The surface this binder covered was a patch of strands bordered by loops on a YdhG-like domain-containing protein from Gammaproteobacteria. Every structure and outcome here was a prediction, with no experimental measurement behind it.

The target sequence was: MTSKKFNSVEDYLSSLDSKQGNTLRDVIDVILKNFPDLDCKLSWNVPQICRGSDYVFGVSALKNHLALAPWSAKVVEDFKARLESEGYIVKKNLFQIPNDWKIDEKLLTDLVTARIAELD

The starting minibinder, 92 residues long, was: GLSETIKEFFKEDLKDENAEELIKALEEAIKVMEESGDTEKVKEILSKLSDDNKNILMQYLRVFFMEYGIEKENKKDVKIAENILDAAEEIM

The binder laid its fourth helix across the patch. Its M66 rested on the target's strands around G58, V59, S60 and A69, its Y60 and V63 met target L62, and its F65 met target W44. Around them, acidic binder residues paired with target K5, K91 and K92. Each mutant was built from the best design so far and compared with it.

## Positions 13, 63 and 91

Under D to R at position 13, V to F at position 63 and I to T at position 91, predicted affinity went down. Binder D13 had hydrogen-bonded to target H65 and V63 had leaned on target L62, while I91 had no lasting contact. The mutant could not be placed reliably, and no single replacement could be blamed.

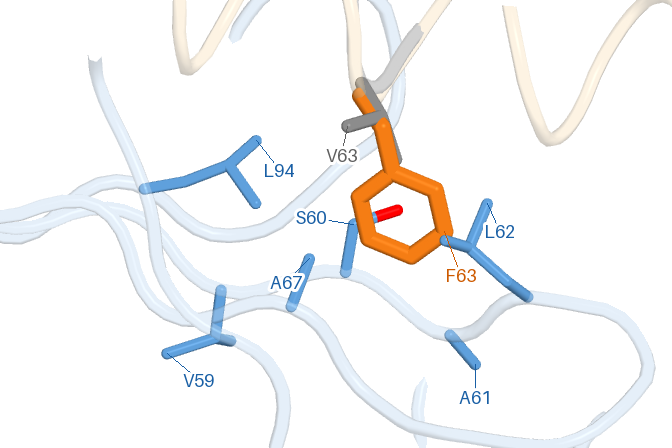
V to F at position 63, laid onto the earlier pose, with the old side chain gray, the new one orange and target residues including L62 and L94 blue. These views use one predicted model apiece and draw its polar contacts as dashes; the text counts only contacts that most of the models share.

## Positions 62, 63 and 71

Basically, R to L at position 62, V to Y at position 63 and E to R at position 71 pushed predicted binding downward. Those side chains had met target V46, L62 and K92, respectively. Reversing the charge opposite K92 could have turned a salt bridge into repulsion, but the new pose was too uncertain to tell.

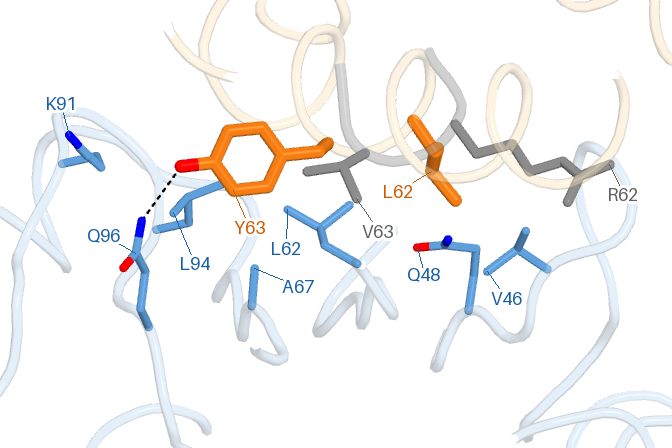
V to Y at position 63 and R to L at position 62, with target V46, Q48 and L62.

## Position 89

The mutant with E to L at position 89 was classed as neutral for predicted affinity. Binder E89 had made hydrogen bonds with target S3 and a salt bridge with K5, whereas leucine simply lay against K5. Contact with the lysine's hydrocarbon stem may have offset the lost polar bonds. The starting design stayed.

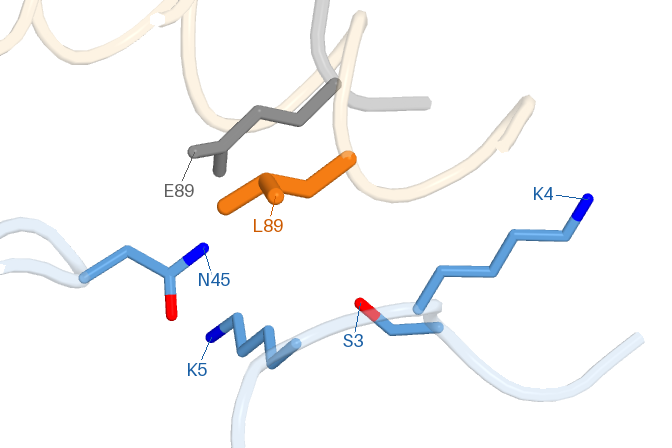
E to L at position 89, with target S3, K5 and N45.

## Positions 71 and 89

With E to P at position 71 and E to L at position 89 on the binder, modelled binding was down. No dependable pose emerged. Since the leucine alone had been neutral, suspicion fell on the proline, which could not keep the salt bridge to target K92 and may have distorted the binder's loop.

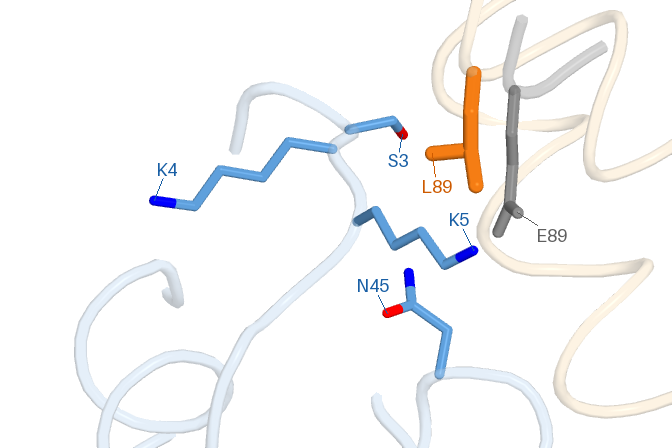
E to L at position 89, with target S3, K4, K5 and N45.

## Position 62

R to K at position 62 likely disfavored complex formation, according to the prediction. Binder R62 had rested against target V46, and the lysine version had no clear placement. Both side chains are positive, so charge alone apparently did not account for what arginine contributed.

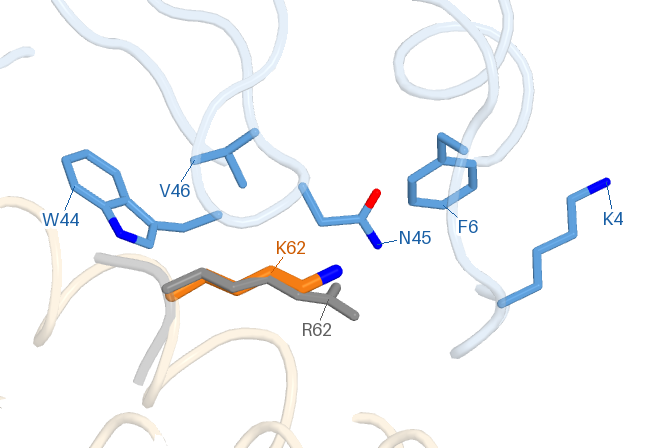
R to K at position 62, with target W44, N45 and V46.

## Position 70

I to W at position 70, against the best design so far, was predicted to be equivalent. The tryptophan kept isoleucine's contacts with target W71 and N93 but lost S72. Elsewhere, binder D13 traded packing on target H65 for a backbone hydrogen bond to N64. Extra bulk in this loop seemed to earn nothing and was not kept.

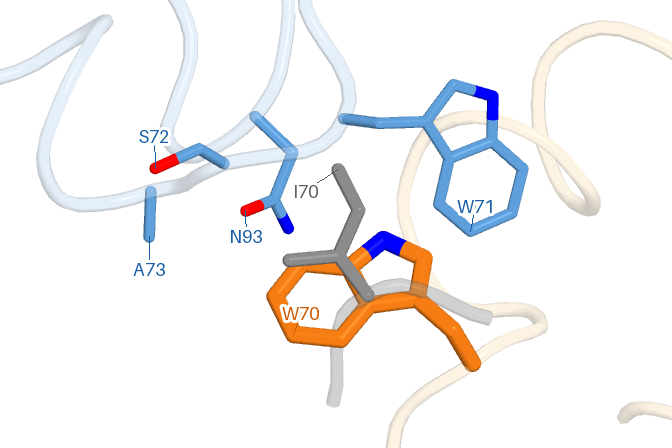
I to W at position 70, with target W71, S72 and N93.

## Position 13

Under D to Q at position 13, computed affinity went down. Binder D13 had hydrogen-bonded to target H65, and the longer, uncharged glutamine may have been unable to supply either that bond or a substitute. Without a trustworthy pose, that remained a guess.

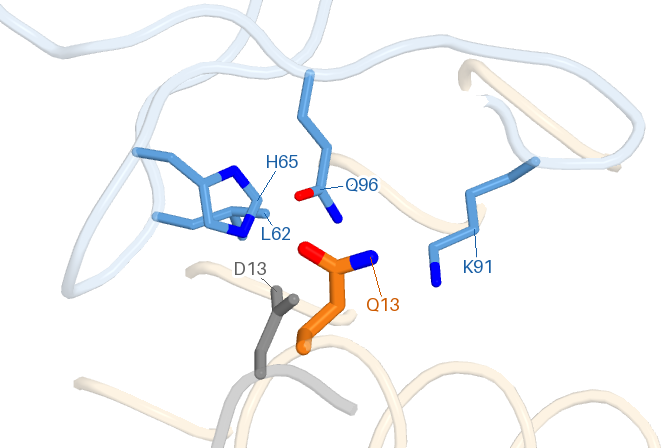
D to Q at position 13, laid onto the earlier pose, with target H65, K91 and Q96.

## Position 92

Basically, M to I at position 92 moved predicted binding nowhere. The binder's terminal methionine had only grazed target S3, and isoleucine reached it with a backbone hydrogen bond. A bond at a mobile chain end may be worth little, and methionine stayed.

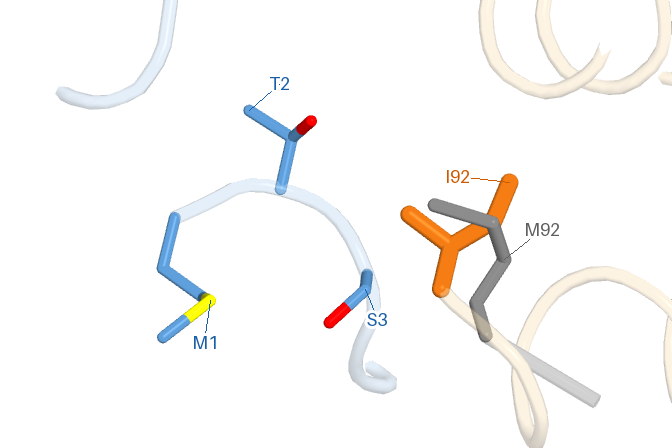
M to I at position 92, with target M1, T2 and S3.

## Position 13 again

The mutant with D to Y at position 13 was classed as neutral for modelled affinity. Tyrosine gave up target H65 and lay against K91, while binder E89 lost its salt bridge to target K5. An aromatic ring along a lysine may have compensated in a way glutamine could not. Aspartate stayed.

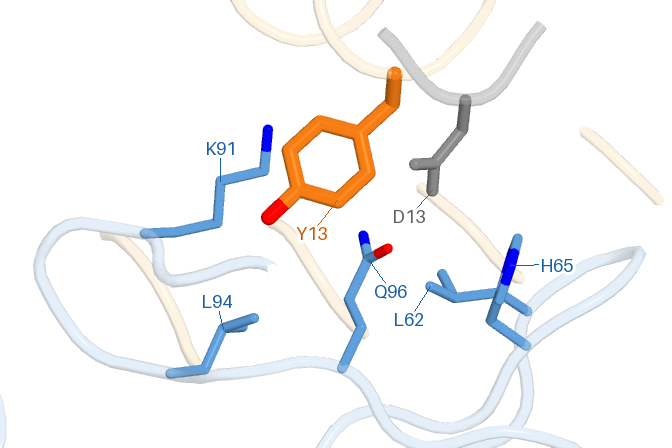
D to Y at position 13, with target H65 and K91.

## Positions 9, 59 and 67

With F to T at position 9, Q to I at position 59 and E to S at position 67 on the binder, predicted binding was down. F9 had contacted target K91, Q59 had brushed target A61 through K63, and E67 had hydrogen-bonded to target N93. Threonine and serine may have lacked the reach, though the mutant's placement was unresolved.

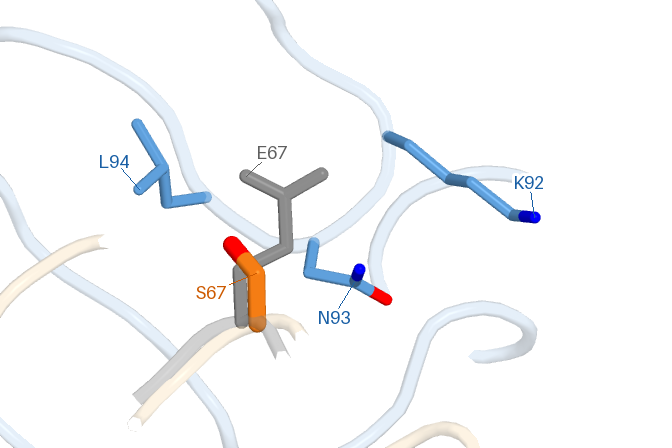
E to S at position 67, with target K92, N93 and L94.

## Positions 9, 62 and 63

F to L at position 9, R to T at position 62 and V to F at position 63 were predicted to disfavor complex formation. The original side chains had touched target K91, V46 and L62, and no convincing arrangement replaced theirs. Every mutant with a ring at binder position 63 had lost ground, suggesting crowding, but each carried other replacements too.

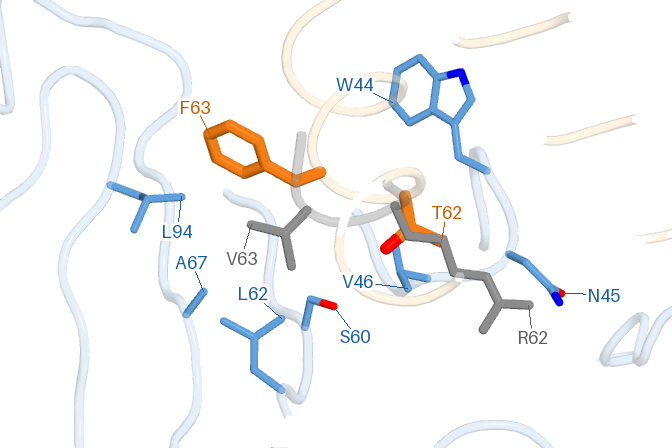
V to F at position 63 and R to T at position 62, laid onto the earlier pose, with target V46 and L62.

## Positions 59, 62 and 65

Q to M at position 59, R to G at position 62 and F to Y at position 65 gave weaker predicted binding than the best design so far. Glycine removed the side chain that met target V46 and may have loosened the helix, while tyrosine added a hydroxyl to the ring that had met target W44. The pose was too doubtful to separate these effects.

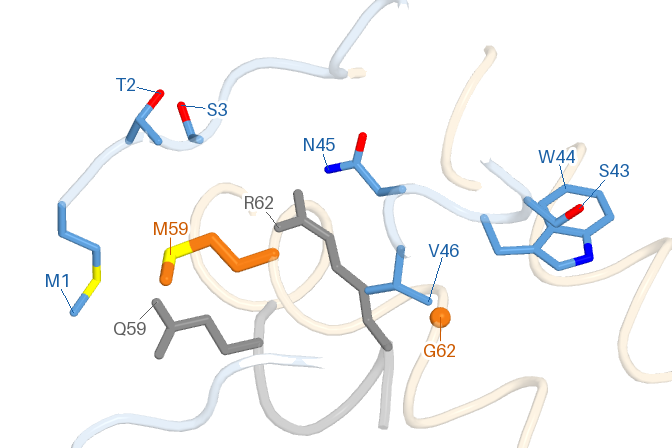
Q to M at position 59 and R to G at position 62, with target M1, W44 and V46.

## Position 70 again

Under I to P at position 70, predicted affinity went up, and the replacement was carried forward. Isoleucine had touched target W71, S72 and N93, whereas proline touched only W71, so added contact was not the explanation. Proline restricts the backbone and may have held the binder's loop in a suitable shape.

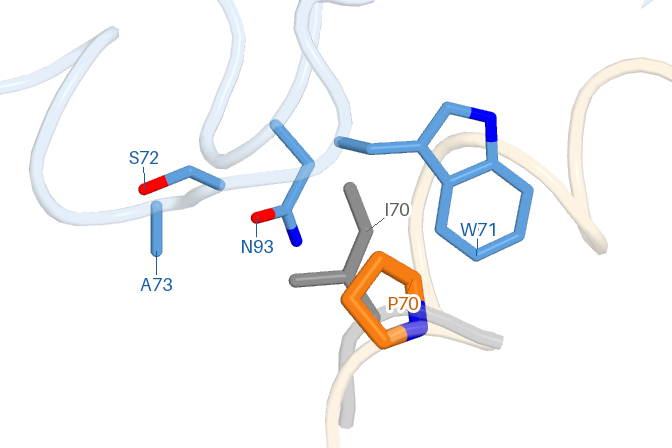
I to P at position 70, with target W71, S72 and N93.

## Position 92 again

Basically, M to Q at position 92 left computed binding where it was. Methionine had skimmed target T2 in this design, and glutamine settled against target S3. The binder's tip again seemed to matter little, and the replacement was dropped.

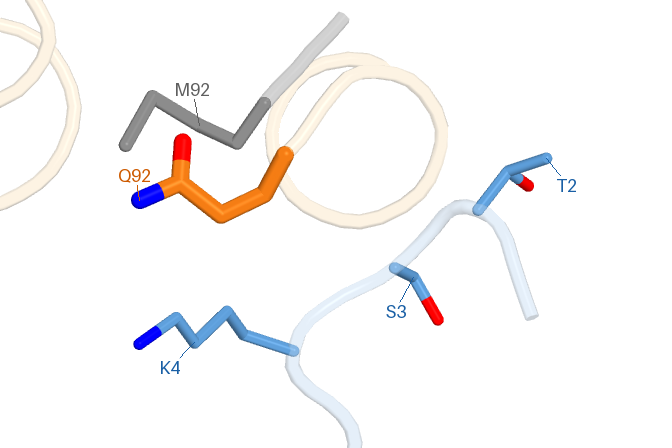
M to Q at position 92, with target T2, S3 and K4.

## Positions 3, 24 and 25

The mutant with S to A at position 3, K to D at position 24 and A to K at position 25 was classed as enhancing predicted affinity, and all three were kept. None of these positions held a steady contact before or after, although binder P70 now reached target N93. An indirect effect through the binder's first two helices was possible, but the contacts did not establish a cause.

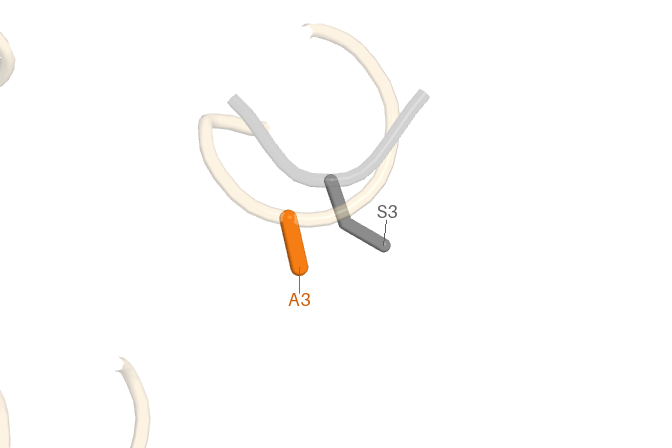
S to A at binder position 3, with no target residue near enough to draw.

## Positions 62 and 89

With R to S at position 62 and E to L at position 89 on the binder, predicted binding was up, and both were carried forward. Serine kept the contact with target V46 and added a hydrogen bond to the backbone of W44. Leucine exchanged polar bonds to target K5 and N45 for packing against K5. Binder N55, Q59 and E71 also gained contacts with target S3, M1 and K92, respectively.

A small hydroxyl side chain may have let the helix settle closer. However, the similar threonine had appeared in a losing combination, and leucine had been tried alone only in an earlier design, so the credit belonged to the pair.

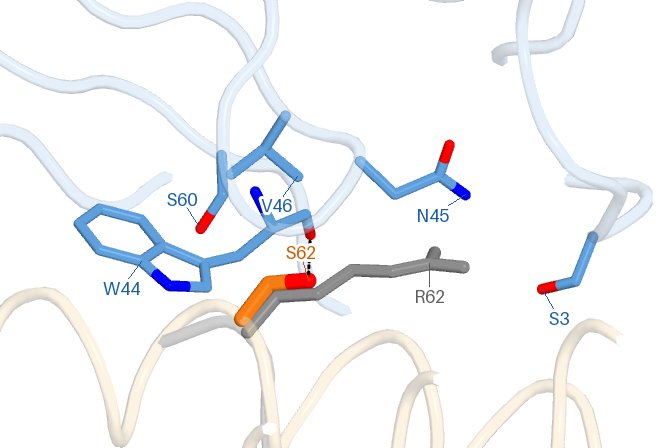
R to S at position 62, with target W44, N45 and V46.

## Position 65

F to M at position 65 likely favored complex formation in the model, and it was kept. Both side chains lay against target W44, but flexible methionine may have fitted the indole ring more comfortably. Binder E67 gained a hydrogen bond to the backbone of target L94, and L89 reached target N45. In exchange, binder D13 lost a salt bridge to target K91, and Q59 and M92 lost packing against target L62 and S3.

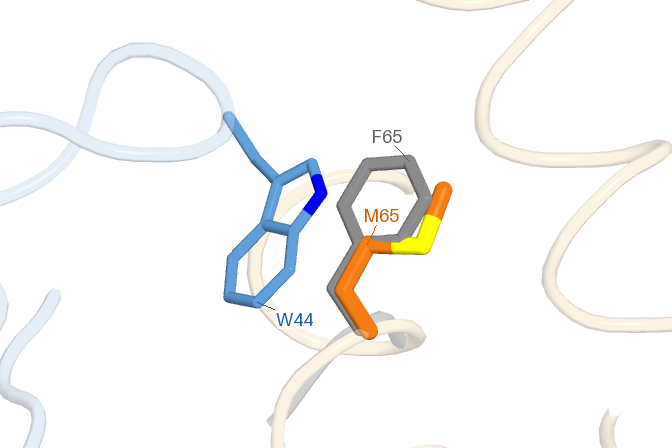
F to M at position 65, with target W44.

## Positions 58, 65 and 89

M to Y at position 58, M to I at position 65 and L to H at position 89 gave far weaker predicted binding than the best design so far. Binder position 58 shifted from target S3 to N45, while histidine kept target K5 but lost N45. Isoleucine still met target W44, but binder E67 lost its bond to target L94. The new shapes may together have shifted the helix, and none was kept.

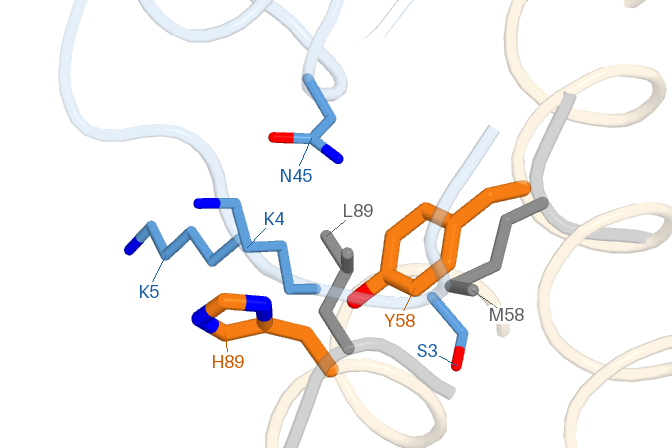
L to H at position 89 and M to Y at position 58, with target S3, K5 and N45.

## Positions 55, 58 and 82

Under N to F at position 55, M to T at position 58 and E to V at position 82, predicted affinity went down. Phenylalanine touched target S3 and F6 but gave up asparagine's hydrogen bond to the S3 backbone. Threonine lost methionine's contact with that serine, and valine scarcely reached target W44, to which glutamate had hydrogen-bonded. The added nonpolar contact apparently did not repay those losses.

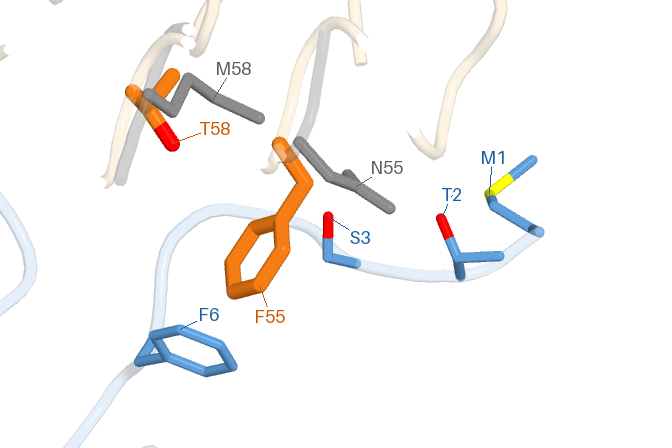
N to F at position 55 and M to T at position 58, with target S3 and F6.

## What this target wanted

The best design overall was the mutant that introduced M65, carrying A3, D24, K25, S62, P70 and L89 with it. It was predicted to bind far better than the start, with a confidently modelled interface.

Its sequence was: GLAETIKEFFKEDLKDENAEELIDKLEEAIKVMEESGDTEKVKEILSKLSDDNKNILMQYLSVFMMEYGPEKENKKDVKIAENILDAALEIM

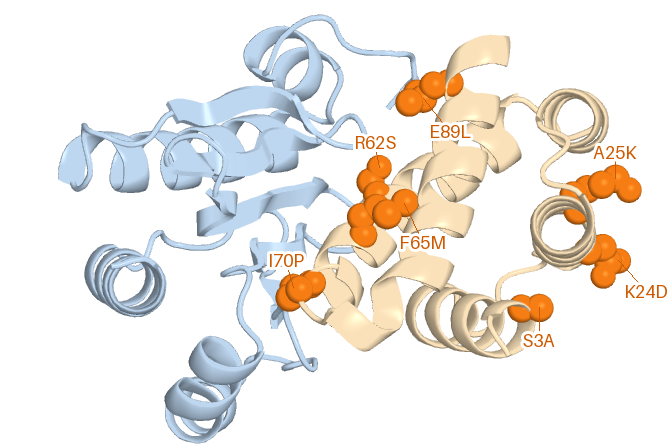
The whole final complex, with the target pale blue, the binder pale orange and the side chains that differ from the start as orange spheres.

The predictions favored a nonpolar center: binder M66 on the target's strands, Y60 and V63 on target L62, and a flexible M65 with L85 on target W44. Of these, M66, Y60 and L85 were never varied. Polar side chains ringed that center, with binder S62 and E82 hydrogen-bonding to target W44, N55 to the backbone of target S3, E67 to the backbone of target K92 through L94, and D13 to target Q96. Proline suited binder position 70 beside target W71, and leucine at position 89, against target K5 and N45, was favored together with S62.

The predictions argued against lysine at binder position 62, glutamine at 13 and probably proline at 71. Rings at 63, the combination of Y58, I65 and H89, and replacement of the hydrogen-bonding residues at 55, 67 and 82 also looked worth avoiding, though that evidence came only from mutants with several replacements.